# Reshaping a nanobody against an ImmA/IrrE peptidase

The starting design was a nanobody that sat against its target, an ImmA/IrrE family metallo-endopeptidase from Actinomycetes, using its CDR loops and one face of its framework. Every structure and every verdict on binding here came from computation, with nothing measured.

Target, possibly a single domain: MTMTMKRQGAMMQTIGRAYDPYEHARALGVKVVYRKLRTANGLWIPDLNTICLQTRMRSIHERSVLTHEIGHVWLGHTDATPRQEVQADRWASRKLIDFTELRRAAALTDDPGIWCHELNVSAKLLSRYMSDSRAS

Starting nanobody: DVQLQESGGGLVQAGGSLRLSCAASGSTLSDYGGGWWRQAPGKEREFVARITPSGSTSLADSVKGRFTISIDSAENTLALQMNRLKPEDTAVYYCFAVRNRTYWGQGTQVTVSS

Predicted complex (target, then binder):
Amino acid sequence: MTMTMKRQGAMMQTIGRAYDPYEHARALGVKVVYRKLRTANGLWIPDLNTICLQTRMRSIHERSVLTHEIGHVWLGHTDATPRQEVQADRWASRKLIDFTELRRAAALTDDPGIWCHELNVSAKLLSRYMSDSRAS
Amino acid sequence: DVQLQESGGGLVQAGGSLRLSCAASGSTLSDYGGGWWRQAPGKEREFVARITPSGSTSLADSVKGRFTISIDSAENTLALQMNRLKPEDTAVYYCFAVRNRTYWGQGTQVTVSS
Repeated sequence: MTMTMKRQGAMMQTIGRAYDPYEHARALGVKVVYRKLRTANGLWIPDLNTICLQTRMRSIHERSVLTHEIGHVWLGHTDATPRQEVQADRWASRKLIDFTELRRAAALTDDPGIWCHELNVSAKLLSRYMSDSRAS
Repeated sequence: DVQLQESGGGLVQAGGSLRLSCAASGSTLSDYGGGWWRQAPGKEREFVARITPSGSTSLADSVKGRFTISIDSAENTLALQMNRLKPEDTAVYYCFAVRNRTYWGQGTQVTVSS
């Protein structure tokens, strides 16, 4: 389903703080395909301008994985080095996690699983965000 | 709030060139990148080109070798240089930029006559 340019413009102004990784990948012209992947939940293939996602992921996990792969696109990564993986996690965590929302969730419970659910983000990215916040 | 304004469209003969420009306000293109999509009459919108803040570019196969995308950081503008234009390049061209979401311009018409 595709929104019209007019409707997209109005939505951007009204609710323009919500990040949508599916729309971001589409806007960037990145092809997103689903494949059975042996060792990973996502893969950025720069030569094909394609992100491969593991089939049958839960939506909260898929959103985080897709955002991580967009981080590789955004940062110009062409390899799969550990440093680039951390950079992509850092980028994705900053895209998906709003500090005010996290503080609100943490004020209501100390259960990180509930925080992930409330923030609609994977534990991996939440952990990256928390680690980066302490360091800075 | 991001606002985008395209310019540079027009009528050109096949084989000719045009340069599209997209001025951005409310967004720093060198920090957020952007790109172009196009829509020919009666067809769905199609991706043309994007450039990211890292300088990484991607172009649609149909325009590779003929189009170049760039950002002018000083003017905060996004440019699409279109060379060796073909009639099938005729379309309305829309620029986009992404911050928290995708922002689109109003479009500029490019018409390539045979």

Numbering runs sequentially along each chain, without an antibody scheme. The binder's CDR3 and its framework residues W37 and F47 covered the target's helix from H24 to L28 and the adjoining G29. CDR2 lay over the target's W74, L75 and G76 and reached its strand residue N49. Each mutant was built from the running best and compared with it.

## CDR2 and the patch around the target's W74

The first mutant was S56Y+R101W. In CDR2, S56 had only grazed the target's G76, while R101 in CDR3 had rested against the target's M12 and G16. The pair was predicted to destabilize the complex severely and was dropped. Y56 reached the target's L75 and G76, and W101 met its M5, but the binder's S54 lost its contacts. The tyrosine may have crowded its neighbor, though either swap could have been responsible.

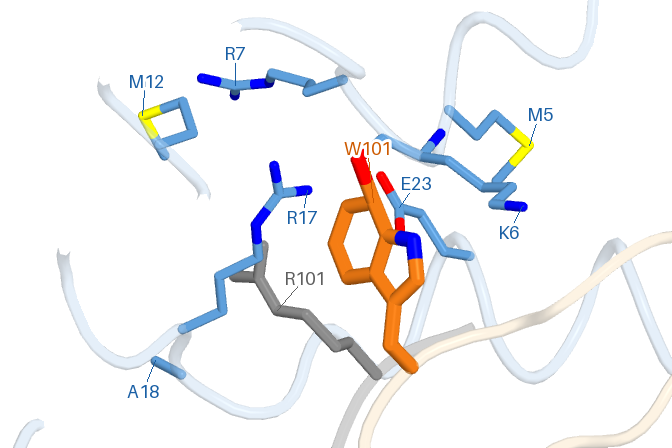
R101W near the target's M5, M12 and R17, with the old side chain gray, the new one orange and target residues blue. Dashes in these pictures mark polar contacts in a single prediction; the text goes by what most predictions agree on, which may be fewer bonds.

Next came Y32A+S54T. Y32 in CDR1 had leaned on the target's W74, and S54 had touched L75 and hydrogen-bonded to the backbone of W74 and G76. Computed binding hardly moved, so the starting design stayed. The binder settled differently, with A32 skimming W74 and T54 keeping only the L75 contact. Neither the aromatic ring nor those hydrogen bonds appeared essential.

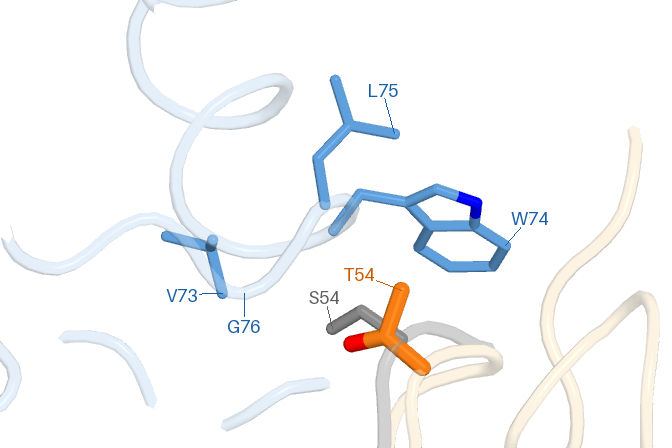
S54T beside the target's W74, L75 and G76.

T52V changed a CDR2 threonine that lay against the target's W74. The swap was predicted to stabilize the complex, and this mutant became the running best. V52 kept that contact and the binder's R101 now met the target's R17, although S54 lost its backbone hydrogen bonds. Valine has nearly the shape of threonine with a methyl replacing the hydroxyl, which probably suited the broad, nonpolar face of tryptophan.

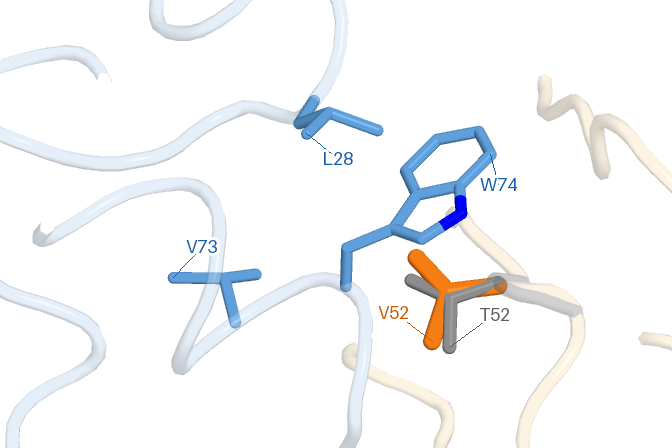
T52V with the target's L28, V73 and W74.

In S54R+S58T, the binder gave up a serine resting on the target's L75 and another that by now only brushed its N49. The predicted effect was negative, and both serines were kept. T58 fitted more closely against N49, but R54 scarcely reached L75, and the binder repositioned, losing CDR3 contacts with the target's R17 and E23. A charged arginine may have sat poorly beside leucine, but the swaps were not tested separately.

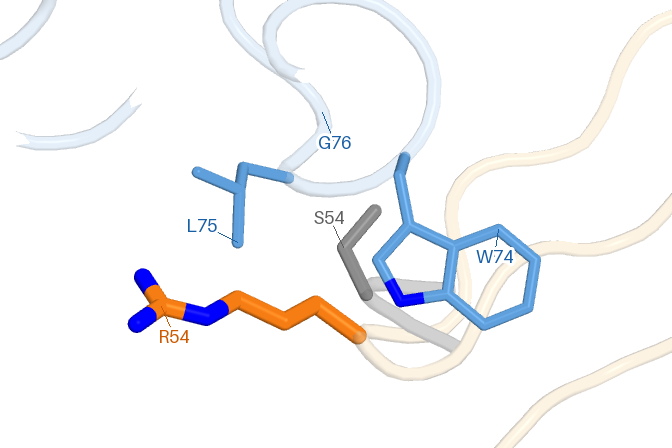
S54R near the target's W74, L75 and G76.

S56A removed the hydroxyl from the serine at the fringe of the target's G76. It was predicted to be tolerated, without displacing the running best. A56 remained just as peripheral, and the binder's R101 came away from the target's R17. Apparently neither the hydroxyl nor that contact mattered much.

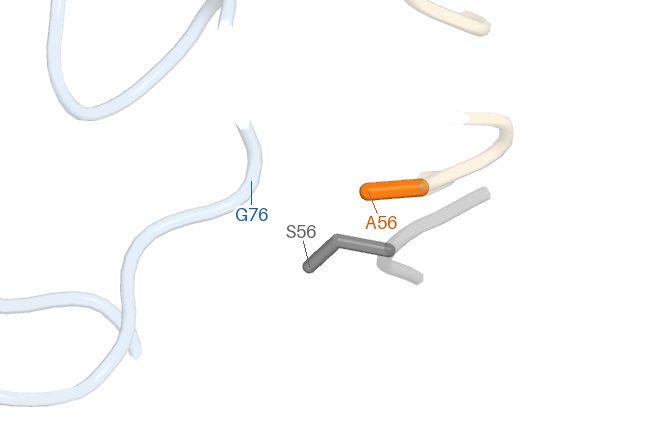
S56A next to the target's G76.

P53L replaced another CDR2 residue in contact with the target's W74. Computed binding went down, and proline stayed. L53 still touched W74, so the contacts offered no explanation. Proline restricts the backbone and may have helped hold the loop in shape.

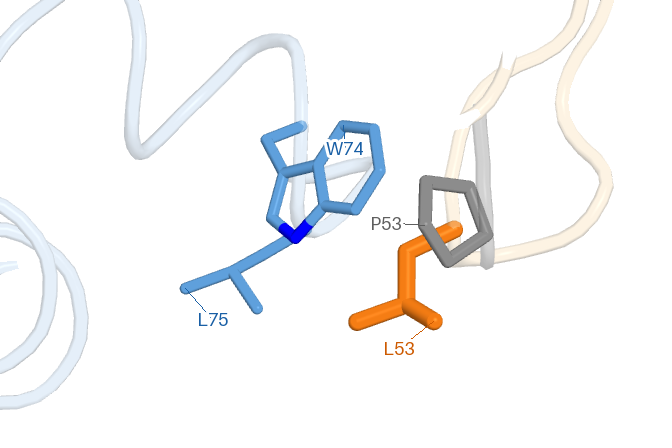
P53L alongside the target's W74 and L75.

## CDR3 over the target's E23 to L28 helix

F96G+R101N altered CDR3 at both positions. F96 had covered the target's A27 and L28, and R101 had lain against its similarly charged R17. This mutant was predicted to be damaging and was set aside. Neither new residue held a lasting contact, and the binder's T102 parted from the target's E23. Losing a phenyl ring from a hydrophobic surface was a plausible cost, though the share of each swap was unknown.

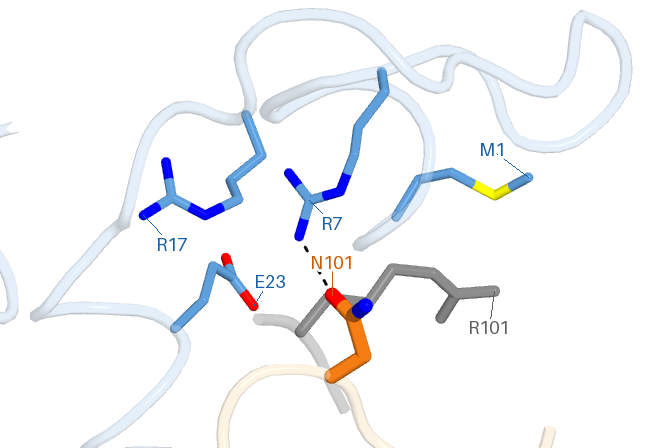
R101N with the target's R7, R17 and E23.

S56G+F96R combined a swap at the CDR2 serine near the target's G76 with another at the phenylalanine over its A27 and L28. Computed binding fell sharply, leaving the running best in place. The mutant could not be placed reliably on the target, so no new contacts could be read. A charge over nonpolar side chains may have been costly, and glycine may have loosened CDR2.

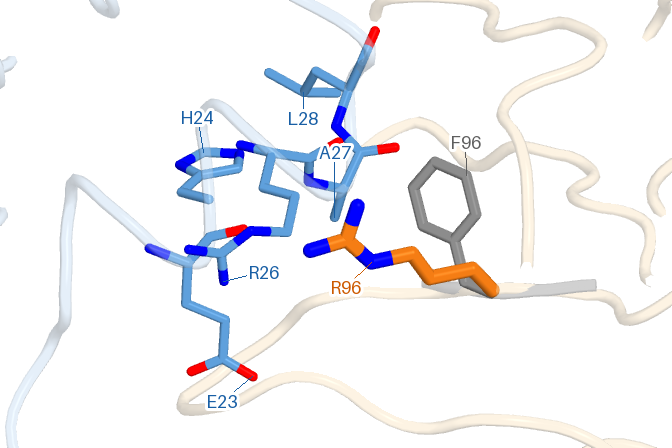
F96R laid onto the earlier design's pose, by the target's H24, A27 and L28.

Y32L+T102A followed. The binder's Y32 was by then only marginally touching the target's W74, while T102 sat against its E23 and A27. The pair was predicted to be advantageous and became the running best. L32 stayed marginal, A102 touched only E23, and the binder's S54 regained its hydrogen bond to the target's G76. Contacts from the binder's W37 to the target's R26 and from R101 to R17 disappeared. A smaller residue at 102 may have let CDR3 settle more comfortably, but neither swap could be credited alone.

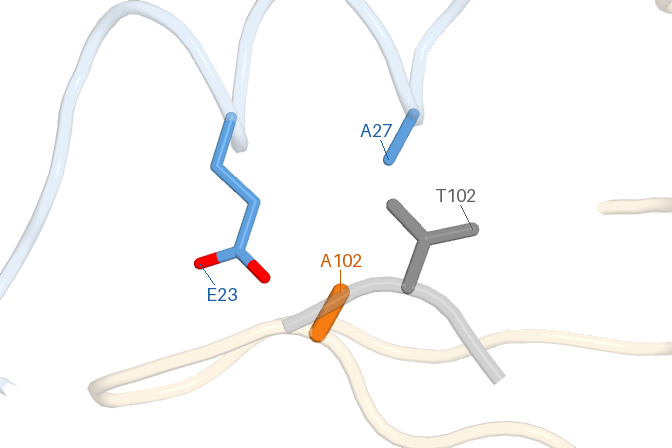
T102A beside the target's E23 and A27.

## The target's N49 strand and the neighboring helix

R50E reversed the charge of a CDR2 arginine that had lain along the target's L28 and hydrogen-bonded to both the L28 backbone and N49. The predicted effect was strongly negative, and arginine was retained. No dependable binding arrangement emerged. Glutamate is shorter and normally accepts hydrogen bonds rather than donating them, so it probably could not bridge these sites.

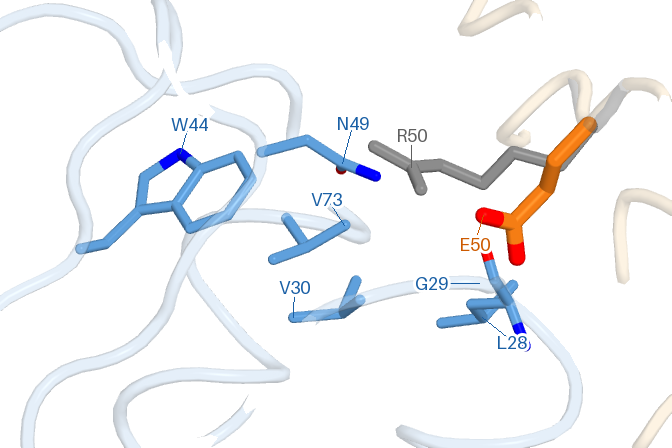
R50E laid onto the earlier design's pose, near the target's L28, G29 and N49.

With A102H, a ring replaced the CDR3 methyl group that touched the target's E23. The swap was predicted to destabilize the complex greatly and was discarded. H102 nevertheless contacted the target's E23 and H24 and hydrogen-bonded to the E23 backbone. The added contacts did not account for the result, but space beside the helix may have been too tight for histidine.

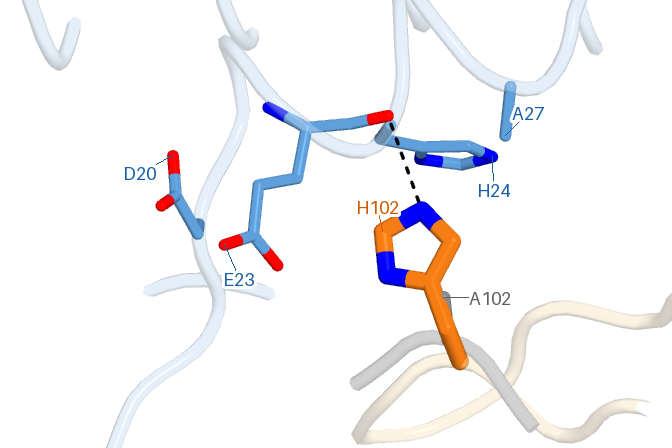
A102H with the target's D20, E23, H24 and A27.

S58P changed the CDR2 serine in faint contact with the target's N49. Computed binding dropped steeply, so serine remained. P58 made no persistent contact, and the whole binder moved, bringing its W104 onto the target's A27 and breaking the backbone hydrogen bond from its R99 to the target's K95. Proline may have distorted the local backbone, with consequences across the interface.

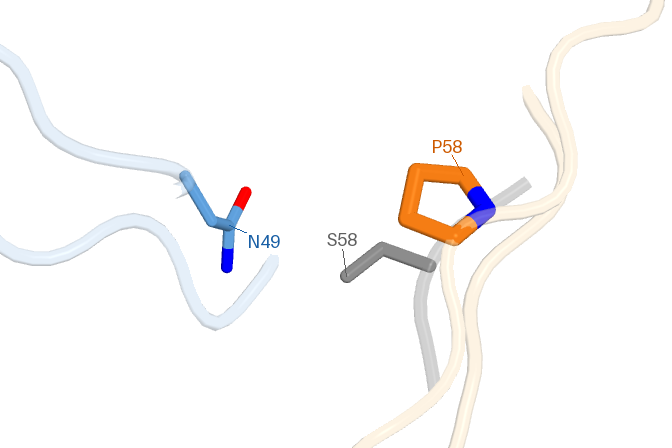
S58P near the target's N49.

G34A added a methyl group at a CDR1 position with no regular target contact. The predicted effect was neutral, and the swap was not carried forward. A34 also stayed clear of the target. Elsewhere, the binder's V98 met the target's L28 and N100 hydrogen-bonded to its K95, while A102 left E23. These small rearrangements may have offset one another.

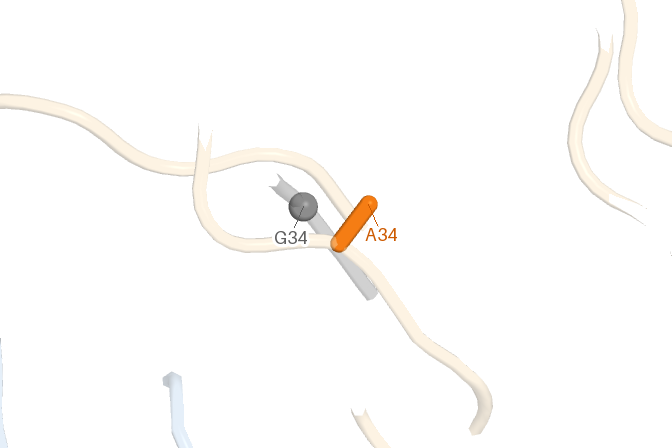
G34A, with no target residue close enough to be drawn.

V98T put a hydroxyl on the CDR3 valine resting against the target's H24. It was predicted to be damaging, and valine was kept. T98 held the contact and added a hydrogen bond to H24, while the binder's N100 bonded to the target's K95 and A102 lost E23. In a mirror of T52V, the nonpolar side chain fared better, perhaps because the new bond did not repay the cost of taking a hydroxyl out of water.

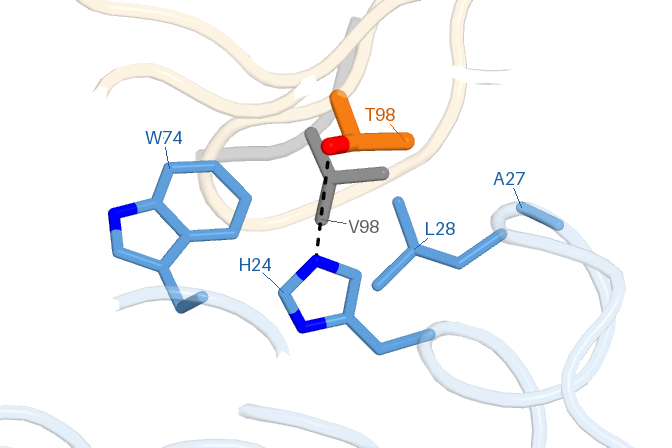
V98T among the target's H24, A27, L28 and W74.

R50P returned to the binder's arginine spanning the target's L28 and N49. This swap was predicted to be highly damaging and was not adopted. As with glutamate, the model found no trustworthy placement. Both replacements lacked arginine's reach and hydrogen-bond donors, suggesting that R50 anchored the interface.

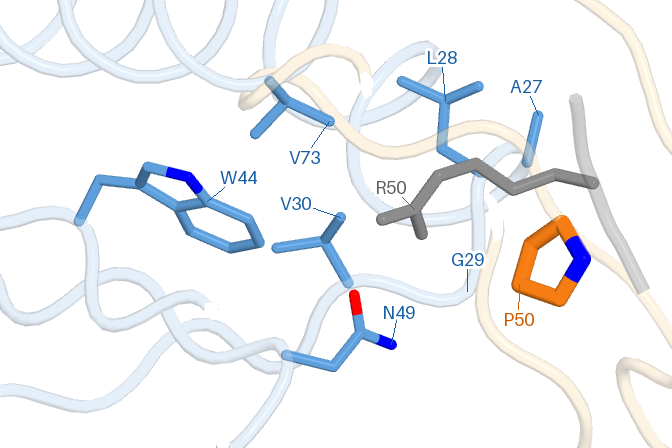
R50P laid onto the earlier design's pose, by the target's L28, G29 and N49.

## CDR1, CDR2 and CDR3 around the target's helices

D31A removed a negative charge from CDR1, where the aspartate had only just reached the target's W74. Computed binding held level, and the running best stood. A31 was equally remote, so this position probably contributed little.

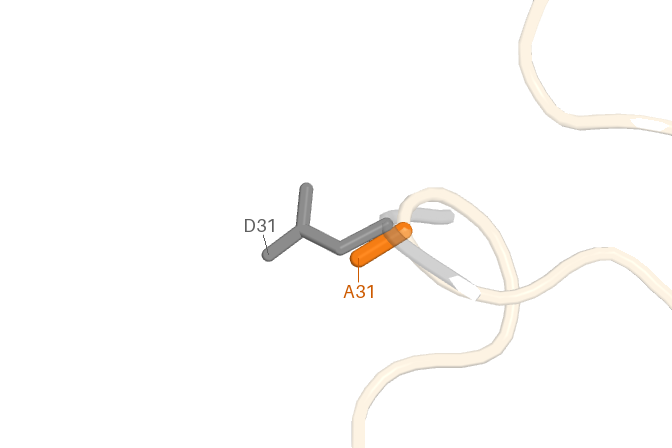
D31A, with no target residue near enough to appear.

S58D+F96Y changed the binder's serine at the edge of the target's N49 and its phenylalanine over A27 and L28. A large negative effect was predicted, and neither swap was kept. D58 touched and hydrogen-bonded to N49, while Y96 bonded to the A27 backbone and stayed against A27 but lost L28. The polar gains may not have covered the cost of burying polar groups and giving up the leucine, although the two swaps could not be disentangled.

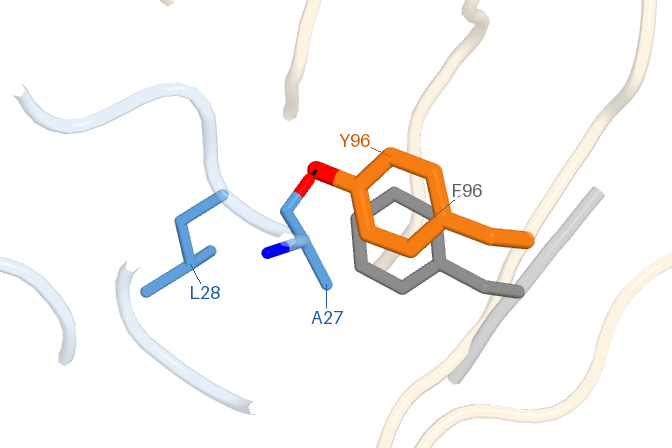
F96Y over the target's A27 and L28.

S54Q lengthened the CDR2 residue that touched the target's L75 and hydrogen-bonded to the G76 backbone. It was predicted to be tolerated but no better, so serine stayed. Q54 kept the L75 contact without the hydrogen bond, and the binder's V52 reached the target's V73. As with threonine earlier, that bond seemed dispensable.

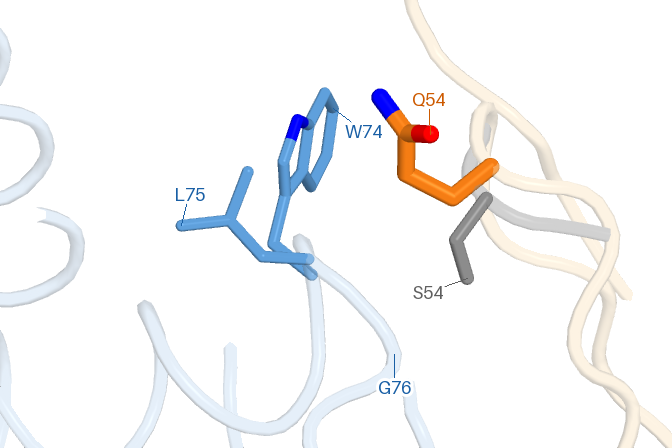
S54Q beside the target's W74, L75 and G76.

## The resulting interface

The best design overall carried Y32L+T52V+T102A. Its interface was modelled with confidence, and its predicted binding was far better than that of the starting nanobody.

Final nanobody: DVQLQESGGGLVQAGGSLRLSCAASGSTLSDLGGGWWRQAPGKEREFVARIVPSGSTSLADSVKGRFTISIDSAENTLALQMNRLKPEDTAVYYCFAVRNRAYWGQGTQVTVSS

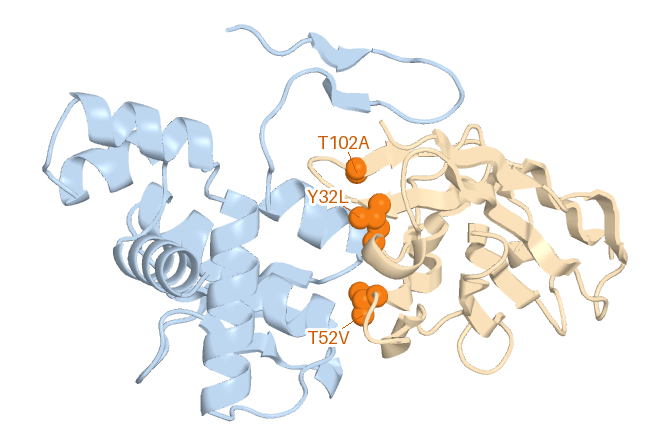
The whole final complex, with the target pale blue, the binder pale orange and side chains that differ from the start as orange spheres.

For this target, the predictions favored a largely nonpolar binding surface secured by a few polar links. The binder's R50 was the clearest anchor, tying the target's L28 backbone to N49. Against the target's W74, valine at 52 and proline at 53 were preferred, as was valine at 98 against its H24. Phenylalanine at 96 suited the target's A27 and L28, although every replacement there came with a second swap. The binder's F47 also covered the target's L28 and G29, while its W37 and the backbone of R99 bonded to A27 and K95, respectively; these positions were never varied.

Beside the target's E23, the predictions favored a small side chain at binder position 102. They left room for alanine at 31, 34 or 56 and an uncharged polar residue at 54. They argued against replacing R50, placing proline at 58, putting a bulky residue at 102, or making a nonpolar contact polar merely to gain a hydrogen bond.